The target is a PIN domain-containing protein from Actinomycetota.

Target sequence: MSLLLDTHVILWWLTDDPALGADLRDRLDHDPDVYVSSASIWEIAMKQASGKLAGPADLPERVVGSGFLPLPIDARHTIEAARLPSIHRDPFDRILVAQARCEELTLVTRDPYCLRYDVAVLEL

Starting nanobody, numbered sequentially along the chain: QVQLVESGGALVQPGGSLRLSCAASGFTSGLSYMRWYRQAPGKEREWVAGIRGEKGIKSYEDSVKGRFTISRDDARNTVYLQMNSLKPEDTAVYYCAKLEILPGFSYTWYWGQGTQVTVSS

Predicted structure:
Amino acid sequence: MSLLLDTHVILWWLTDDPALGADLRDRLDHDPDVYVSSASIWEIAMKQASGKLAGPADLPERVVGSGFLPLPIDARHTIEAARLPSIHRDPFDRILVAQARCEELTLVTRDPYCLRYDVAVLEL
Amino acid sequence: QVQLVESGGALVQPGGSLRLSCAASGFTSGLSYMRWYRQAPGKEREWVAGIRGEKGIKSYEDSVKGRFTISRDDARNTVYLQMNSLKPEDTAVYYCAKLEILPGFSYTWYWGQGTQVTVSS
């Protein structure tokens, strides 16, 4: 199965955070079909600009250089995200759920709200 | 013009070793997104190994793990696949692939023309 990482999972992977867990880190390191969304890059950059995320100034660029496959946002993703049930209000998470649905990816997340959507989830 | 050229494919007996090379030229980017694939006759092309990111994280398909090693030489702009303990089921054309990230966070794959590896007694 092909994976789409949520933003926290990307950050844990980049920073070698133990919250990711060894089994999942091994999976992400060895799986050739792991995607990162431009939505997560946008979320990281916005949180740094607002002072809500500490870290090196080039953290968004490190996501681009991570070696995971890039997943751009297209019109289908944005339309799908707008039409999701109002379970999750965060637009970044809504776009990730929509992309996972549209592209038939498994969303890797700790967020229990994502389980309430009709989307494949690998829960941490 | 950008180009990937594989070399090192040969006929080898079971249990033997080979080292494949993939020389990259014309790219302005480094070797951050490099993979080896293989295609046996009548089968779909399958991923074998990859090296990715600035950290150079290496990954392998389960059937080659422990036998194959991917590496890169940034100074020579070359990626290698060291293949040990070769088996008849490793017989395939081996392809080098490079992912390039394009403006707008889109991407494309560049492919080499392949090098034949044959494992038979």
């Amino acid at each position: 199965m092909s994976l789409l990482l949520d933003t926290h999972v990307i950050l844990w992977w980049l920073t070698d955070d133990p919250a990711l867990g060894a089994d999942l880190r091994d999976r992400l390191d060895h799986d050739p079909d792991v995607y990162v969304s431009s939505a997560s890059i946008w979320e990281i950059a916005m949180k740094q600009a607002s002072g809500k995320l500490a870290g090196p100034a080039d953290l968004p660029e490190r996501v681009v250089g991570s070696g995971f496959l890039p997943l751009p946002i297209d019109a289908r993703h944005t339309i799908e995200a707008a039409r999701l049930p109002s379970i999750h209000r965060d637009p970044f998470d809504r776009i990730l759920v929509a992309q996972a649905r549209c592209e038939e990816l498994t969303l890797v997340t700790r967020d229990p709200y994502c389980l309430r959507y009709d989307v494949a989830v690998l829960e941490l | 013009q950008v180009q990937l050229v594989e070399s090192g494919g040969a006929l080898v007996q079971p249990g033997g070793s080979l080292r494949l090379s993939c020389a990259a030229s014309g790219f302005t980017s480094g070797l951050s997104y490099m993979r080896w694939y293989r295609q046996a006759p009548g089968k779909e092309r399958e991923w074998v190994a990859g090296i990715r990111g600035e950290k150079g994280i290496k990954s392998y398909e389960d059937s080659v793990k422990g036998r194959f090693t991917i590496s890169r030489d940034d100074a020579r702009n070359t990626v290698y696949l060291q293949m040990n303990s070769l088996k008849p089921e490793d017989t395939a054309v081996y392809y080098c692939a490079k992912l390039e990230i394009l403006p707008g966070f889109s991407y494309t794959w560049y492919w080499g023309q392949g090098t034949q590896v044959t494992v038979s007694s």

Every structure and outcome here is a computer prediction, with nothing measured in the lab.

## Step 1: G104I

Gly104, in the binder's CDR3 loop, only grazes the target's Pro72. Would you agree that G104I makes a better binder?

The prediction disagrees: the variant is far worse, with no reliable placement on the target. The contacts don't explain why, though the loop may need glycine's flexibility or lack room for a branched side chain.

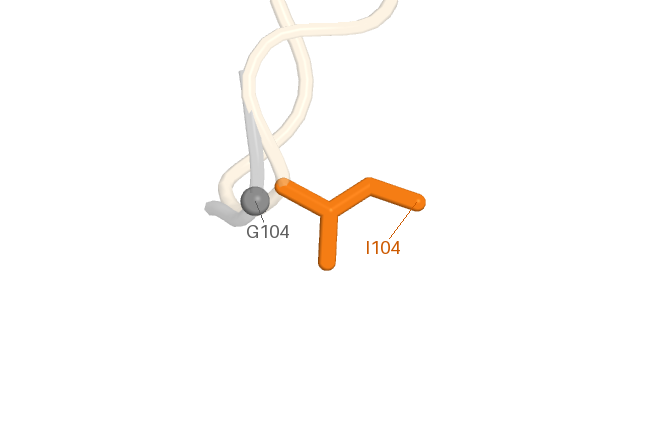
G104I, with the old residue in gray and the new in orange; target residues, blue in other close-ups, are too distant to appear. The close-ups each come from a single predicted structure, whose polar contacts are dashed; the text goes by what most predictions agree on, which may be fewer bonds.

## Step 2: R52K

Arg52, in the binder's CDR2, hydrogen-bonds to the backbone of target Leu28 and Asp29 and rests against Gly67 and Phe68. Does binding survive R52K intact?

Yes, and it is predicted to improve, so this variant becomes the parent sequence for further mutations. Lys52 keeps those contacts except the Asp29 bond, while binder Glu54 gains packing against target Gly65, and binder Lys55 against target Trp13. Lysine's smaller charged tip may let the loop settle closer.

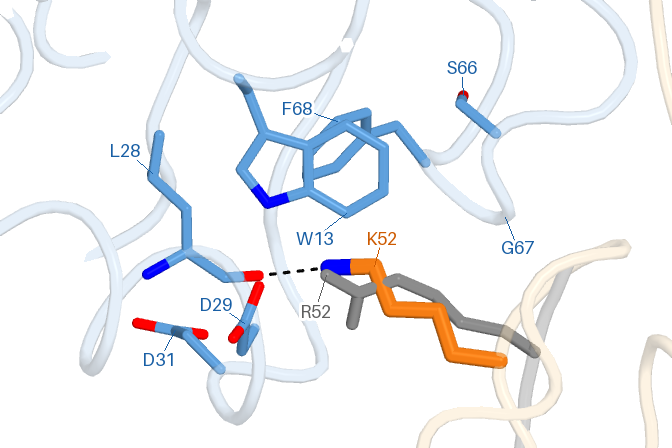
R52K among target residues including Leu28, Asp29, Gly67 and Phe68.

## Step 3: Y33F

Tyr33, in the binder's CDR1, lies against target Gly67. Is it true that Y33F, which removes only a hydroxyl, changes binding very little?

No, predicted binding deteriorates. Phe33 still meets Gly67 and binder Leu99 picks up target Pro70, but binder Ile57 loses target Trp13. A wholly nonpolar ring may be a poorer neighbor for the polar backbone around Gly67.

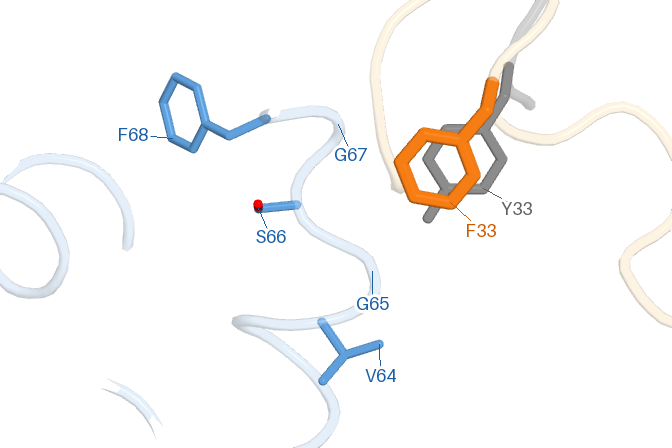
Y33F beside the target stretch from Val64 to Phe68.

## Step 4: K52Y

The binder's Lys52 bonds to the backbone of target Leu28 and leans on Gly67 and Phe68. Suppose someone claims that K52Y improves on the parent sequence: should you agree?

You should disagree, as the variant is predicted to be far worse. No trustworthy complex emerges. A rigid ring probably cannot reach the backbone the way a flexible lysine does.

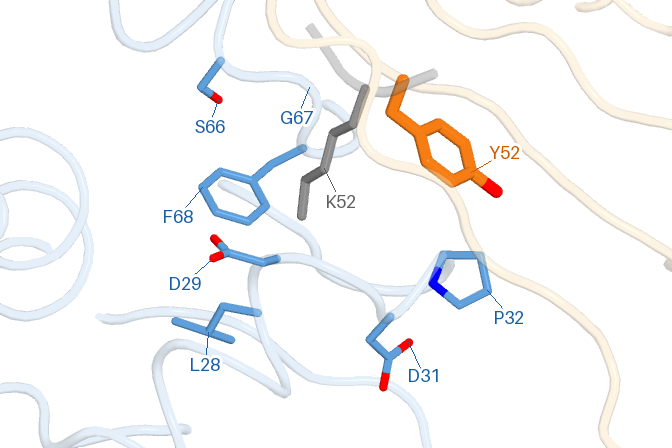
K52Y with target Leu28, Asp29, Asp31, Gly67 and Phe68 nearby.

## Step 5: F105Y

Phe105, in the binder's CDR3, nestles among target Val36, Ser37, Ser38, Ile41, Val64 and Pro70. Does binding come through F105Y unharmed?

No, it weakens sharply in the prediction, and the binder has no dependable position. This patch is largely hydrophobic, so the added hydroxyl may lack either space or a hydrogen-bond partner.

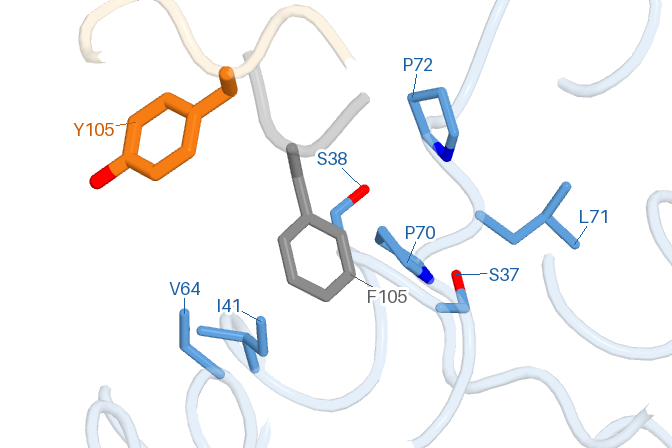
F105Y laid onto the parent's pose, with target Ser38, Ile41, Val64 and Pro70.

## Step 6: Y107W

Further along CDR3, the binder's Tyr107 sits against target Pro70. True or false: Y107W makes little difference to binding?

False: modelled binding is far worse, with no convincing docked arrangement. Aromatic rings often pair well with proline, but tryptophan's double ring may be too bulky here.

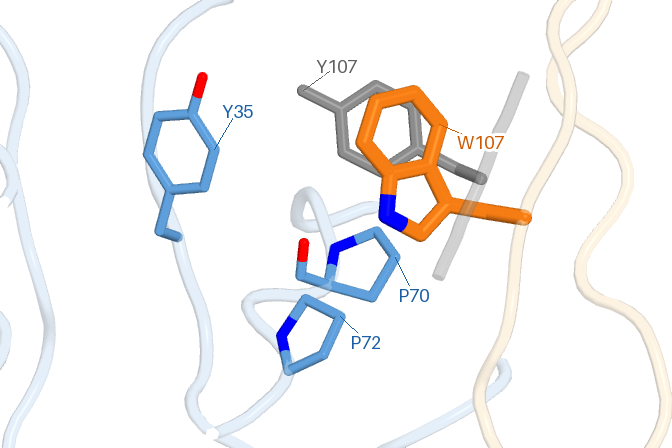
Y107W near target Tyr35, Pro70 and Pro72.

## Step 7: Y107M

Y107M replaces the same binder tyrosine, the one against target Pro70, with a flexible chain. Is it fair to call this variant a better binder?

No, it is predicted to be about equal, and the parent sequence keeps tyrosine. Met107 touches target Leu69 as well as Pro70. This suggests that a nonpolar side chain of suitable size can serve without being aromatic.

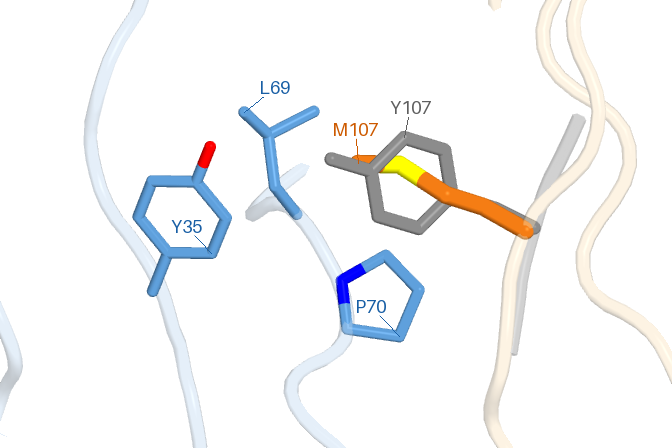
Y107M alongside target Tyr35, Leu69 and Pro70.

## Step 8: F105R

F105R puts a positive charge where the binder's phenylalanine meets target Val36, Ile41, Val64 and Pro70. Does binding hold up?

No, it is computed to fall steeply, and the binder cannot be placed with confidence. The likely cost is stripping water from a charged group among nonpolar side chains that offer it no compensation.

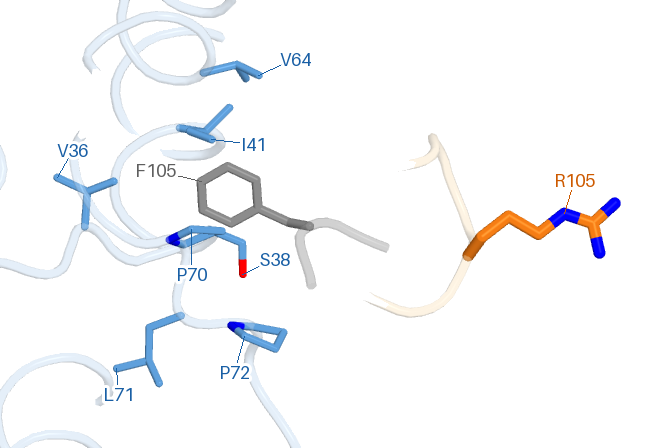
F105R superimposed on the parent's pose, among target Val36, Ile41, Val64 and Pro70.

## Step 9: F105L

F105L keeps the binder's side chain hydrophobic at that same patch around target Ile41 and Val64. Is it true that binding hardly changes?

It is false, because predicted binding deteriorates badly. No reliable complex forms. Hydrophobicity alone seems insufficient, and the patch may need the reach and flat face of a phenyl ring.

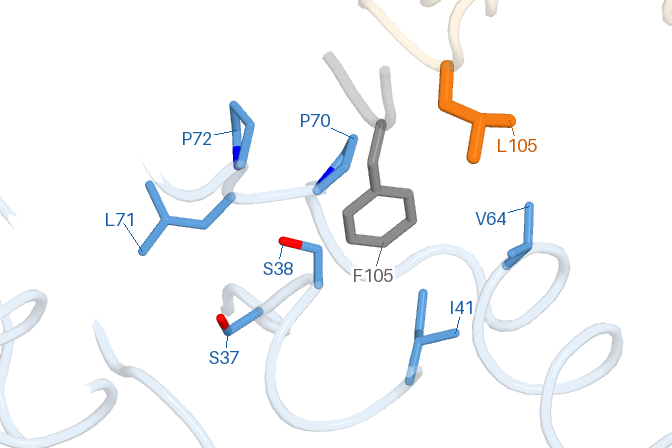
F105L laid onto the parent's pose, near target Ser38, Ile41, Val64 and Pro70.

## Step 10: K52P

K52P puts proline in place of the binder lysine that bonds to target Leu28 and lies along Gly67 and Phe68. Would you back the claim that this binds better?

The prediction goes firmly against it: the variant is far worse and has no credible placement. Proline cannot donate the hydrogen bond, and it may also distort CDR2.

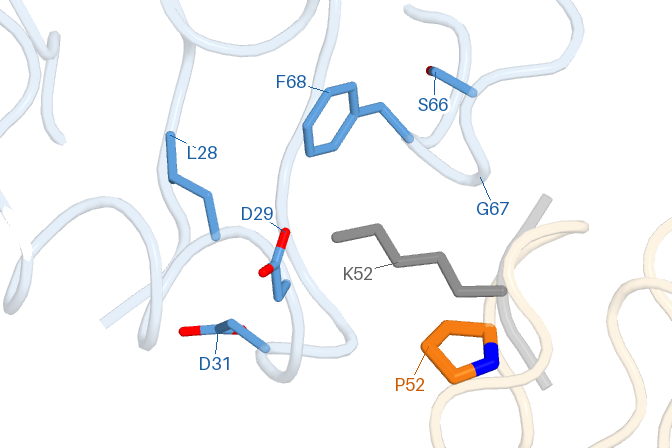
K52P with target Leu28, Asp29, Asp31, Gly67 and Phe68.

## Step 11: Y33N

Y33N exchanges the binder ring that rests on target Gly67 for a small amide. Does binding survive the swap?

Yes, and it is expected to improve, so Y33N joins R52K in the parent sequence. Asn33 only brushes Gly67, while binder Leu99 gains a contact with target Leu69. With asparagine ahead of tyrosine and phenylalanine behind it, polarity seems more useful here than ring packing.

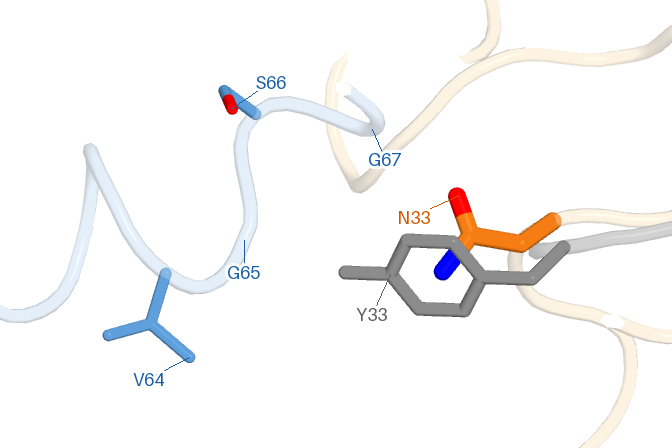
Y33N next to target Val64, Gly65, Ser66 and Gly67.

## Step 12: F105I

In the updated parent sequence, binder Phe105 still covers target Val36, Ser37, Ser38, Ile41, Val64 and Pro70. True or false: F105I leaves binding much as it is?

False, since computed binding gets worse. Ile105 makes no lasting contact with the target, binder Leu99 loses target Leu69, and binder Ile101 loses target Pro70. The short, branched side chain probably fails to anchor the loop, loosening its neighbors too.

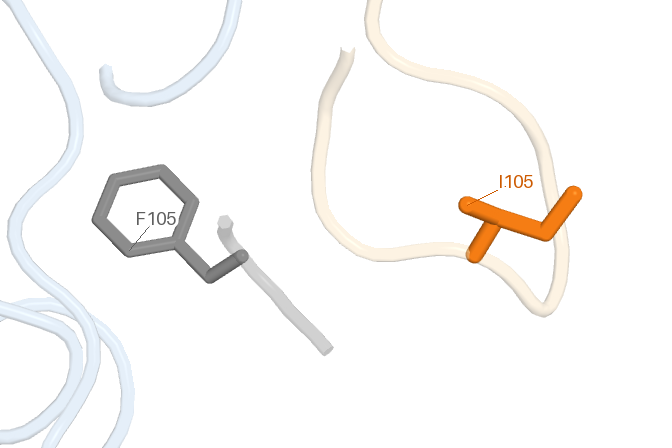
F105I, with the parent binder laid onto the new pose and no target residue close enough to draw.

## Step 13: R35M

The binder's Arg35, in CDR1, presses against target Pro32 and hydrogen-bonds to its backbone. Do you agree that R35M gives a better binder?

The prediction says otherwise, rating it far worse. Met35 finds no stable contact. Binder Trp47 also loses Pro32 and binder Ile101 loses target Val64, although Phe105 gains target Leu71. Methionine cannot replace arginine's hydrogen bond, which may hold this side of the interface in place.

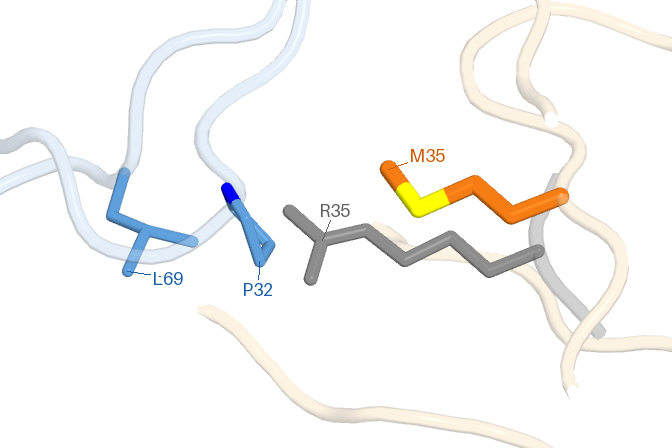
R35M with target Pro32 and Leu69.

## Step 14: L99E

Leu99, in the binder's CDR3, makes a hydrophobic contact with target Leu69. Does binding withstand L99E?

No, it is predicted to weaken greatly. Glu99 merely skims target Val64, Gly67 and Phe68. Binder Asn33 gains a bond to the backbone of target Gly65 and packing against Gly67, but binder Glu54 loses its hold on Gly65, and binder Ile101 loses target Pro70. A charge probably suits the leucine's surroundings poorly and shifts the interface.

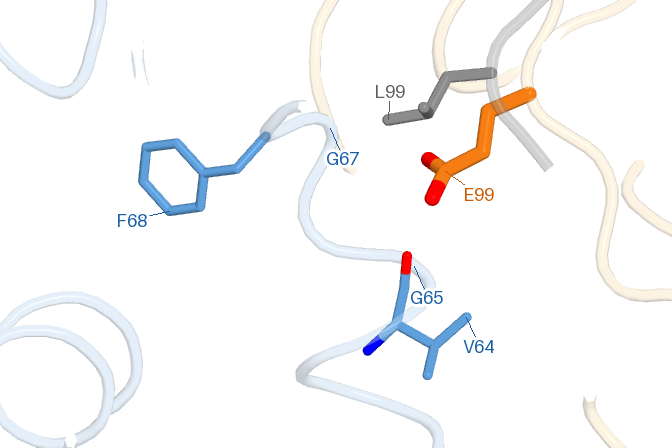
L99E, with the parent binder laid onto the new pose, near target Val64, Gly65, Gly67 and Phe68.

## Step 15: W109F

Trp109, in the binder's CDR3, has only a glancing contact with target Leu69. Is it true that W109F changes binding very little?

No, predicted binding improves greatly, and the mutation is kept. Phe109 still just grazes Leu69, and the gains appear elsewhere. The binder's Trp47 meets target His30, the backbone of binder Tyr60 hydrogen-bonds to that histidine, and binder Lys52 bonds to the backbone of target Asp31. Local contacts don't explain the result, but a smaller ring may let the whole nanobody seat better.

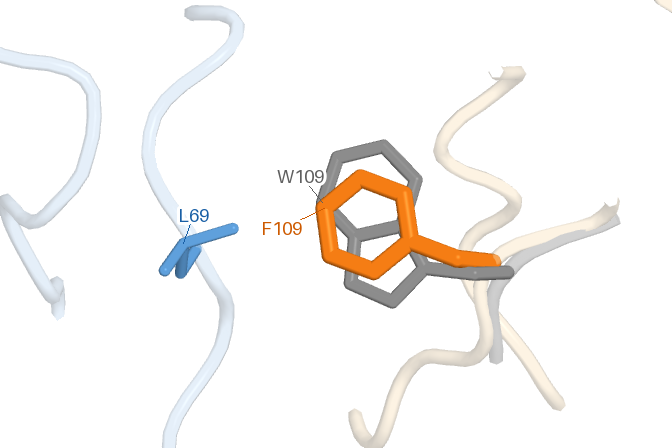
W109F beside target Leu69.

## What the predictions favor

The best design carries Y33N, R52K and W109F. Its modelled interface is confident, and it is predicted to bind far better than the starting nanobody.

Final sequence: QVQLVESGGALVQPGGSLRLSCAASGFTSGLSNMRWYRQAPGKEREWVAGIKGEKGIKSYEDSVKGRFTISRDDARNTVYLQMNSLKPEDTAVYYCAKLEILPGFSYTFYWGQGTQVTVSS

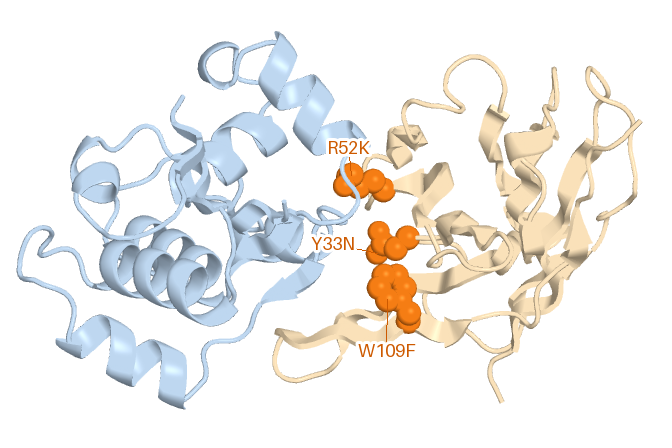
The final complex, with the target in pale blue, the binder in pale orange and the side chains that differ from the start as orange spheres.

The predictions favor a binder that combines a hydrophobic anchor with hydrogen bonds to the target's backbone. The anchor is binder Phe105, on the patch around target Val36, Ile41, Val64 and Pro70, where tyrosine, arginine, leucine and isoleucine all do worse. Binder Leu99, Ile101 and Tyr107 extend the packing across target Val64, Leu69 and Pro70. Methionine is tolerated at binder position 107, though it is tested before the final design, in which Tyr107 also hydrogen-bonds to target Tyr35.

On the polar side, the favored side chains are long hydrogen-bond donors: binder Arg35 for the backbone of target Pro32, and binder Lys52 for that of target Leu28 and Asp31. Binder Lys55 adds a salt bridge to target Asp16, although no step tests it.

At the binder's lightly touching positions, the predictions prefer modest size: asparagine at 33, glycine at 104 and phenylalanine over tryptophan at 109. They argue against extra bulk at 104 or 107, glutamate at 99, a ring at 52, and giving up either the phenyl group at 105 or the hydrogen-bond donor at 35.